# Shaping a minibinder against an MmcQ/YjbR family protein

A phenylalanine in a loop of the target, an MmcQ/YjbR family DNA-binding protein, offers its ring as a hydrophobic surface for a binder to gather around. Here a 69-residue minibinder meets that ring with its first and second helices, and the first helix continues across the neighbouring strands and loops.

Target sequence: MHIEEYRDYCLSFPHTSEEFPFDEKTLVFKVAGKMFALTDVEEFGRVNLKCDPEEAIQLREQFPAVTAGYHMSKKHWNTVEVNGGVSDELIREWIKDSYDLVVQSLTKKLRGELGL

Starting binder sequence: QEAAERAELLDAAEFFYNYTLEKERKRLPGAPEEALQEIVLAMLFRFLHRQASPAMADKVFEEYKRILQ

In silico complex, binder last:
Amino acid sequence: MHIEEYRDYCLSFPHTSEEFPFDEKTLVFKVAGKMFALTDVEEFGRVNLKCDPEEAIQLREQFPAVTAGYHMSKKHWNTVEVNGGVSDELIREWIKDSYDLVVQSLTKKLRGELGL
Amino acid sequence: QEAAERAELLDAAEFFYNYTLEKERKRLPGAPEEALQEIVLAMLFRFLHRQASPAMADKVFEEYKRILQ
Repeated sequence: MHIEEYRDYCLSFPHTSEEFPFDEKTLVFKVAGKMFALTDVEEFGRVNLKCDPEEAIQLREQFPAVTAGYHMSKKHWNTVEVNGGVSDELIREWIKDSYDLVVQSLTKKLRGELGL
Repeated sequence: QEAAERAELLDAAEFFYNYTLEKERKRLPGAPEEALQEIVLAMLFRFLHRQASPAMADKVFEEYKRILQ
């Protein structure tokens, strides 16, 4: 997976945006103002994705490419090596799972207002 | 709404702190770790005050400091 494919897929979901909130090389994707994906645009090779805590542990056990969230809460975030022996299809599934998890954390009122 | 904003800012604070501390360690490799942590906490304070109201930024900053203790 290349950075352009990653970016396009993250932005394909409703109400997403991209920002550089920390510095000029840390690209962050948000839904309704909440982070669901991050990467380094200067050295693209790893992505941070939000994950259900129990699933996060299981994925780290199953996939060498999956480790605890780099600089993030290790309970809620995984780091995925994008060319580390997992398919682009599986990475896309995990991106969608992260997006969905963040949407589920929004208030019922906000979800209704956004059509989510 | 306040709880959701606080939770998001805590995630951002955690990334900012850890990432910035890593950069400062590389920039000042001989500096004591405690001194680097104090520098990065000052930078985190300013970051949070750019992201949120003063009241929310103060709340998140103090909460994150407690997490670090």

Every structure and outcome described here is computed, and nothing is measured. Each trial makes one mutation in the template, the best design so far, and is judged against it. The loop phenylalanine is target Phe22, not to be confused with binder Glu22.

## Trial 1: D11W

Binder Asp11, in helix 1, forms a salt bridge with target Lys50 and is replaced by tryptophan. The variant comes out far behind in the prediction, and the template stays. No reliable binding arrangement emerges, probably because the bulky, neutral indole cannot balance the lysine's charge.

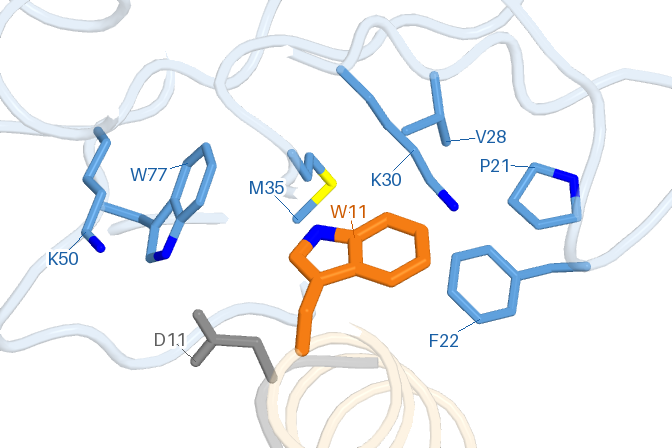
D11W near target Met35, Lys50 and Trp77, with the old side chain gray, the new one orange and target residues blue. Dashes in these pictures mark polar contacts in a single prediction; the discussion ignores those that don't recur across predictions.

## Trial 2: E22D

Aspartate shortens binder Glu22, a helix 1 residue that hydrogen-bonds to target Tyr70 and His71. Predicted binding is essentially unchanged, so glutamate remains. Asp22 keeps the bond to His71 but loses the one to Tyr70, suggesting that the latter adds little.

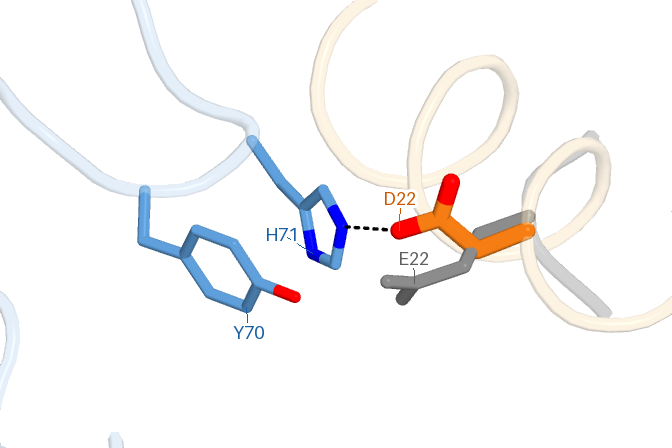
E22D beside target Tyr70 and His71.

## Trial 3: F15R

Binder Phe15 extends from helix 1 to lie among target Phe22, Thr26, Leu38, His71 and Met72. Changing it to arginine is predicted to impair binding severely, and the mutation is dropped. The binder cannot be placed with confidence. A likely cause is the cost of stripping water from a charged group in such nonpolar surroundings.

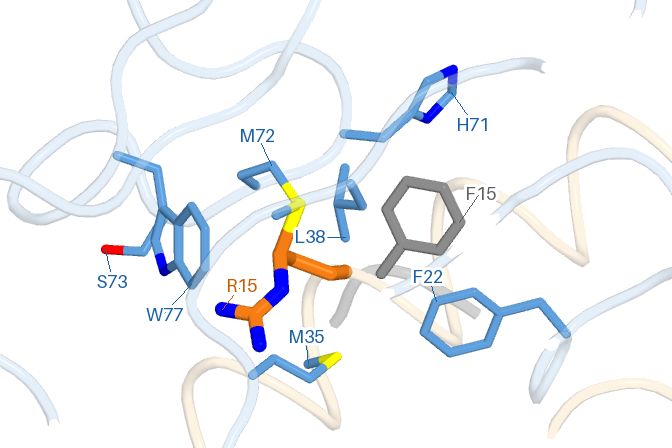
F15R among target Phe22, Leu38, His71 and Met72.

## Trial 4: D11Y

Tyrosine now takes the place of binder Asp11, the partner of target Lys50. By the score, this variant is far inferior, and it is set aside. Its position on the target is uncertain. Although tyrosine can hydrogen-bond, a neutral hydroxyl on a large ring appears to be a poor substitute for a compact carboxylate.

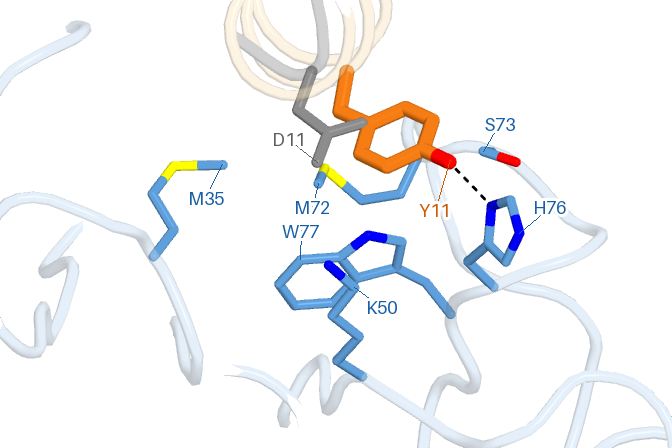
D11Y with target Lys50, Met72 and Trp77.

## Trial 5: F47V

From helix 2, binder Phe47 leans against target Phe22. A mutation to valine is predicted to diminish binding sharply, so phenylalanine stays. The modelled complex is too uncertain to yield contacts. Valine is hydrophobic but may be too short to reach the target ring or to support the packing between the binder's helices.

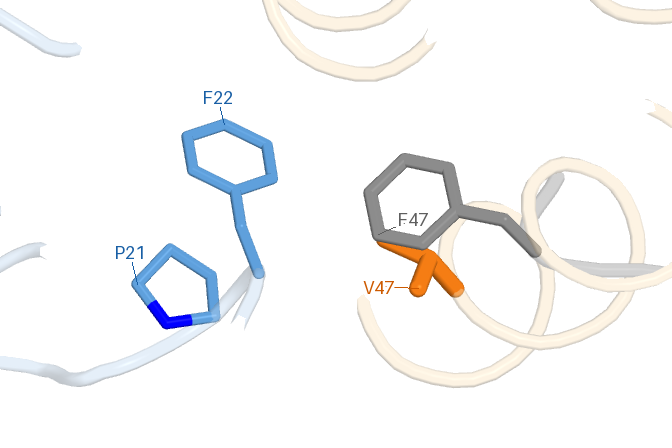
F47V next to target Pro21 and Phe22.

## Trial 6: A12P

Binder Ala12, which touches target Phe22 from helix 1, becomes proline. The two designs come out about level, and the template is retained.

Pro12 touches target Met35 as well as Phe22. Elsewhere, binder Glu8 gains contact with target Gly33, and binder Asp11 with target Met72 and Trp77. However, Glu8 loses its hydrogen bond to the Met35 backbone, and binder Lys23 its salt bridge to target Asp23. Proline tends to distort helices, and the added packing may simply offset the lost polar bonds.

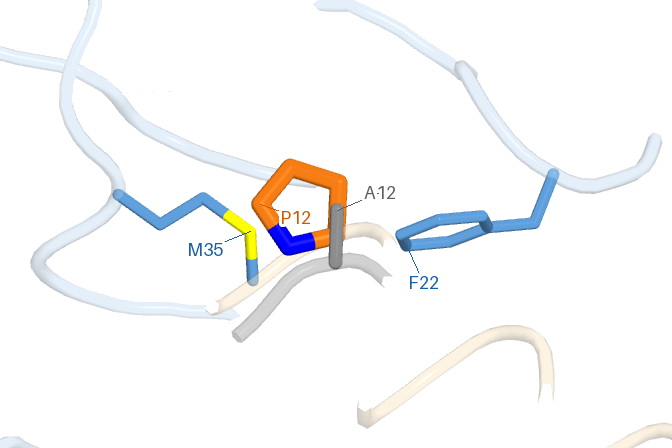
A12P beside target Phe22 and Met35.

## Trial 7: F15N

Asparagine replaces binder Phe15, whose ring sits between the target loops bearing Phe22 and His71. The prediction puts the variant far behind, and it is discarded. It has no dependable docked arrangement. Since a small neutral amide fares poorly just as arginine does, the missing hydrophobic ring is the likely common cause.

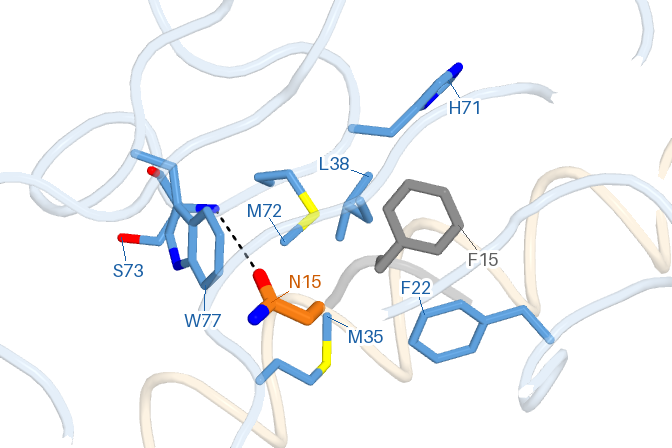
F15N among target Phe22, Leu38, His71 and Met72.

## Trial 8: D11F

This trial exchanges binder Asp11, with its salt bridge to target Lys50, for phenylalanine. Predicted binding is greatly impaired, and aspartate is kept. Again the binder's placement is unresolved. All three aromatic replacements remove charge and add bulk together, so either effect, or both, could be responsible.

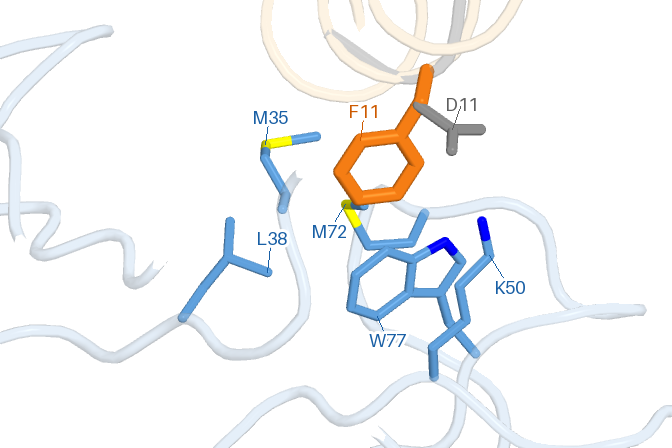
D11F, laid onto the earlier design's pose, near target Met35, Lys50 and Trp77.

## Trial 9: N18K

Binder Asn18, in helix 1, rests against target His71 and hydrogen-bonds to its backbone. Substituting lysine makes no appreciable difference to the prediction, and the template stands. Lys18 loses the hydrogen bond but still lies against the histidine, so that bond seems dispensable when packing remains.

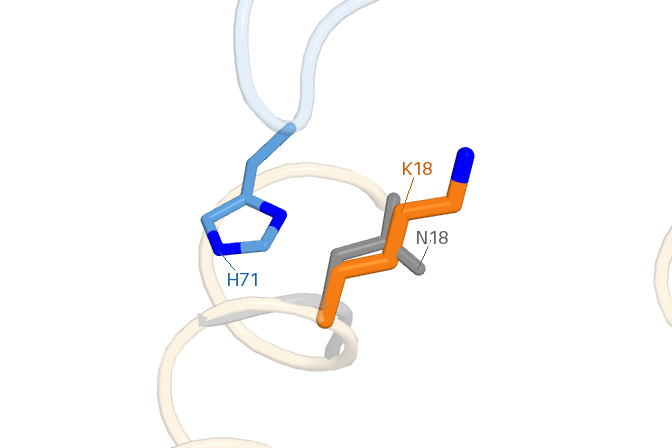
N18K beside target His71.

## Trial 10: E22K

Lysine reverses the charge of binder Glu22, the hydrogen-bond partner of target Tyr70 and His71. The result is inferior by the score and is not carried forward. No trustworthy interface is modelled. Given that aspartate is tolerated, this position probably favors an acidic hydrogen-bond acceptor, a role lysine cannot fill.

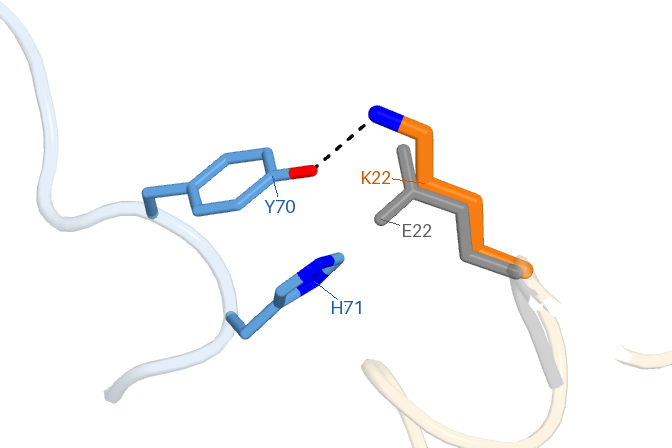
E22K near target Tyr70 and His71.

## Trial 11: E8R

Early in helix 1, binder Glu8 lies along target Lys34 and Met35 and hydrogen-bonds to the Met35 backbone. Arginine here is predicted to diminish binding greatly, leaving the template as it is. The variant finds no convincing fit, possibly because its long, positive side chain is repelled by target Lys30 and Lys34 and cannot reproduce the backbone bond.

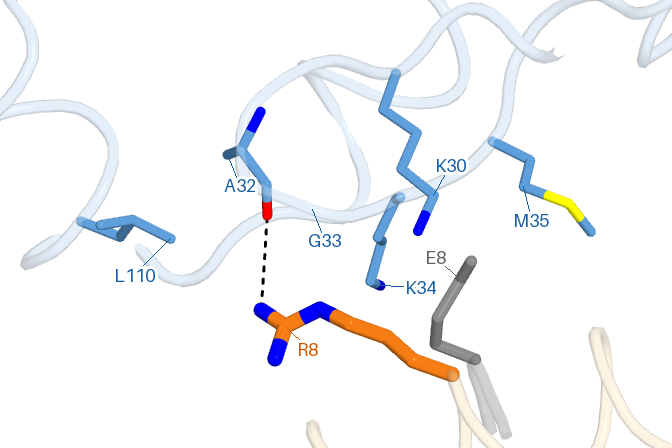
E8R with target Lys30, Lys34 and Met35.

## Trial 12: E14Y

Binder Glu14, which contacts target Met72 and Ser73 from helix 1, becomes tyrosine. The variant comes out ahead in the prediction and becomes the template.

Tyr14 touches the same residues, but a flat ring plausibly covers the methionine better than a charged, flexible chain does. Binder Asp11 also gains packing against target Trp77, while the salt bridge between binder Lys23 and target Asp23 disappears, which suggests that this bridge is not essential.

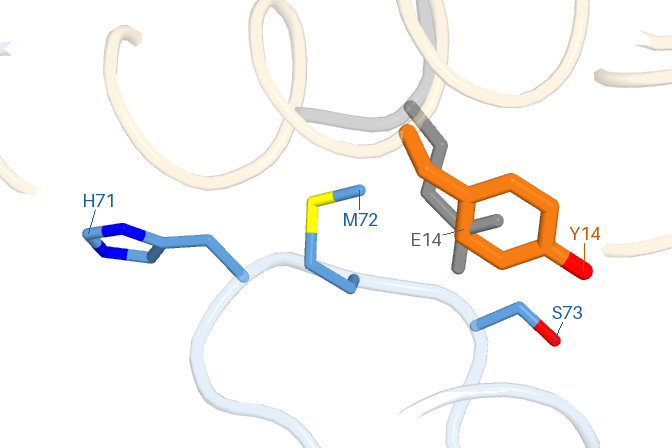
E14Y alongside target His71, Met72 and Ser73.

## Trial 13: E8I

In the new template, binder Glu8 touches target Lys34 and bonds to the Met35 backbone. Replacing it with isoleucine is predicted to impair binding, and the mutation is rejected. Ile8 still meets Lys34, but its hydrocarbon side chain cannot make the hydrogen bond, which likely accounts for the decline.

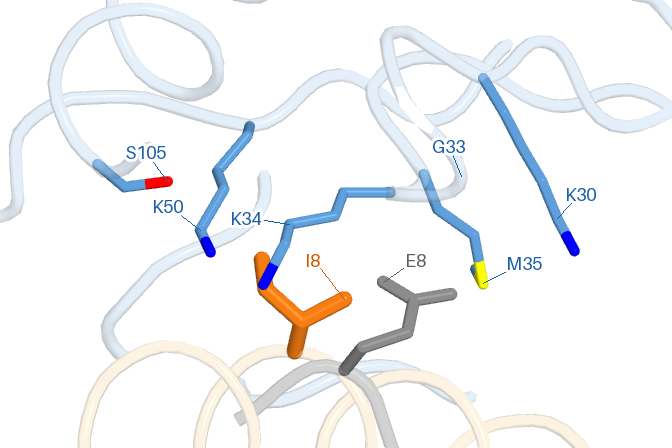
E8I near target Gly33, Lys34 and Met35.

## Trial 14: E8N

Asparagine is next in place of binder Glu8, against target Lys34 and the Met35 backbone. It is predicted to boost binding strongly, and E8N joins E14Y in the template.

Asn8 preserves both the packing and the hydrogen bond, and binder Ala4 now reaches Lys34 too. A shorter, neutral side chain may make the same bond at a lower cost in desolvation while letting the helix settle closer. This reading also fits isoleucine, which is nonpolar, and arginine, which is long and charged.

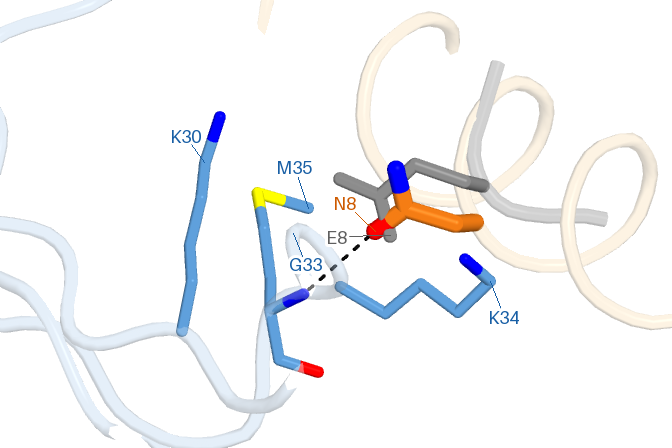
E8N near target Gly33, Lys34 and Met35.

## Trial 15: A12M

Methionine lengthens binder Ala12, whose methyl group meets target Phe22. Superior by the score, this variant becomes the template. Met12 keeps that contact and extends to target Pro21 and Met35. It probably fills a hydrophobic space that alanine leaves open and, unlike proline, does so without disturbing the helix.

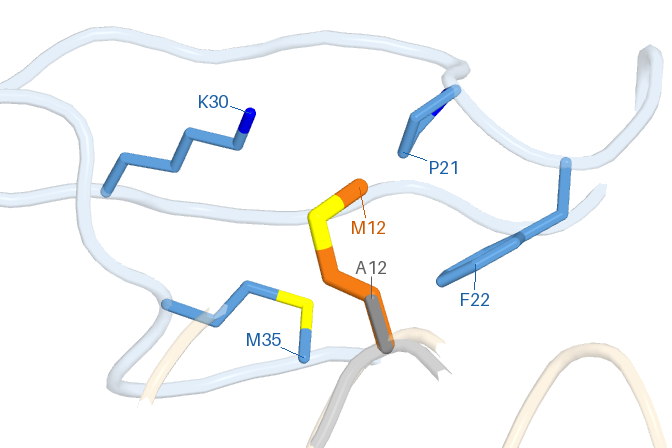
A12M with target Pro21, Phe22 and Met35.

## Trial 16: Q1Y

Binder Gln1, in the loop at the start of the chain, rests on target Thr107 and is changed to tyrosine. The variant comes out behind in the prediction, so glutamine stays. Tyr1 only grazes Thr107. The stiff ring may fit less easily here, although so small a contact change explains the result only in part.

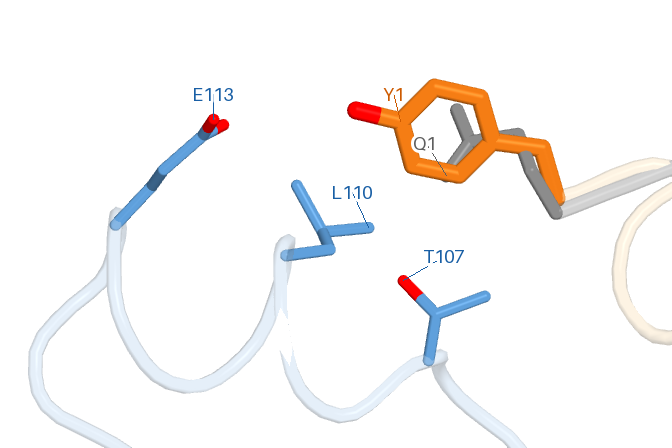
Q1Y near target Thr107, Leu110 and Glu113.

## Trial 17: E38A

Binder Glu38, in helix 2, has no consistent contact with the target and is trimmed to alanine. The prediction hardly moves, and the mutation is not adopted. Ala38 likewise makes no lasting contact, as expected of a position outside the interface.

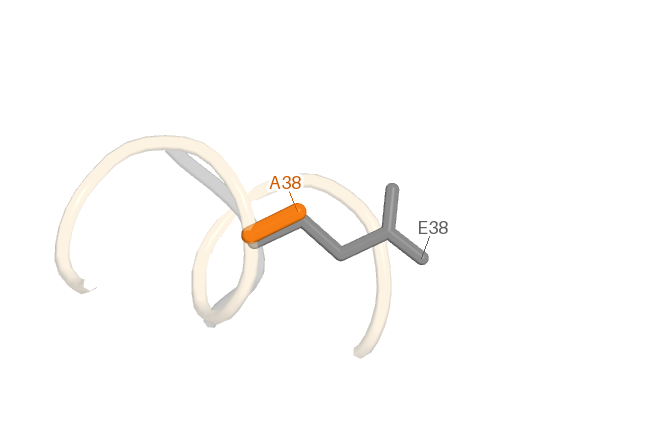
E38A, with no target residue close enough to be drawn.

## The resulting design

The best design is the template from trial 15, carrying E8N, A12M and E14Y. It comes out far ahead of the starting binder in the prediction, and its interface is modelled with confidence.

Final binder sequence: QEAAERANLLDMAYFFYNYTLEKERKRLPGAPEEALQEIVLAMLFRFLHRQASPAMADKVFEEYKRILQ

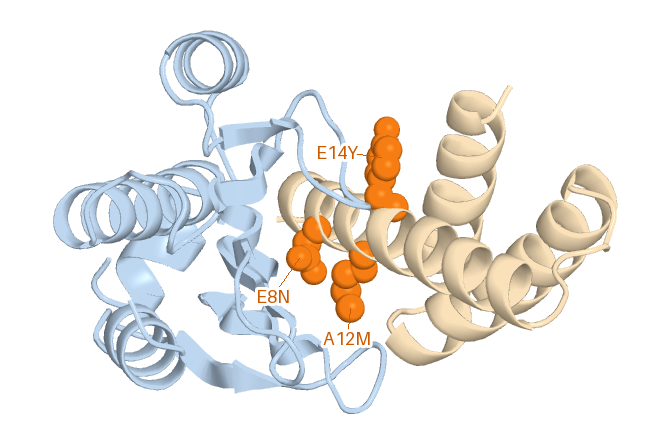
The whole final complex, with the target pale blue, the binder pale orange and the side chains changed by E8N, A12M and E14Y as orange spheres.

## What this target wants from a binder

The predictions favor a hydrophobic cluster around target Phe22, supplied by binder Met12, Phe15, Phe16 and Phe47. Phenylalanine is strongly preferred to the alternatives tried at positions 15 and 47, while position 12 benefits from a longer, flexible nonpolar chain. At binder position 14, an aromatic ring suits target Met72 and Ser73.

Around this core, the favored side chains are polar and closely matched to their partners. Binder position 8 prefers a short amide that bonds to the target Met35 backbone, position 11 a small acid facing target Lys50, and position 22 an acid of either length near target His71. Binder positions 18 and 38 tolerate the changes tried. Binder Tyr19 hydrogen-bonds to target Asp23, but its importance, like that of binder Phe16, is untested.

In the binder, the predictions argue against aromatic residues at position 11, polar or charged replacements at 15, a smaller side chain at 47, positive charge at 8 or 22, isoleucine at 8 and tyrosine at 1. They favor extending the nonpolar packing while preserving the bonds to target Lys50 and the Met35 backbone.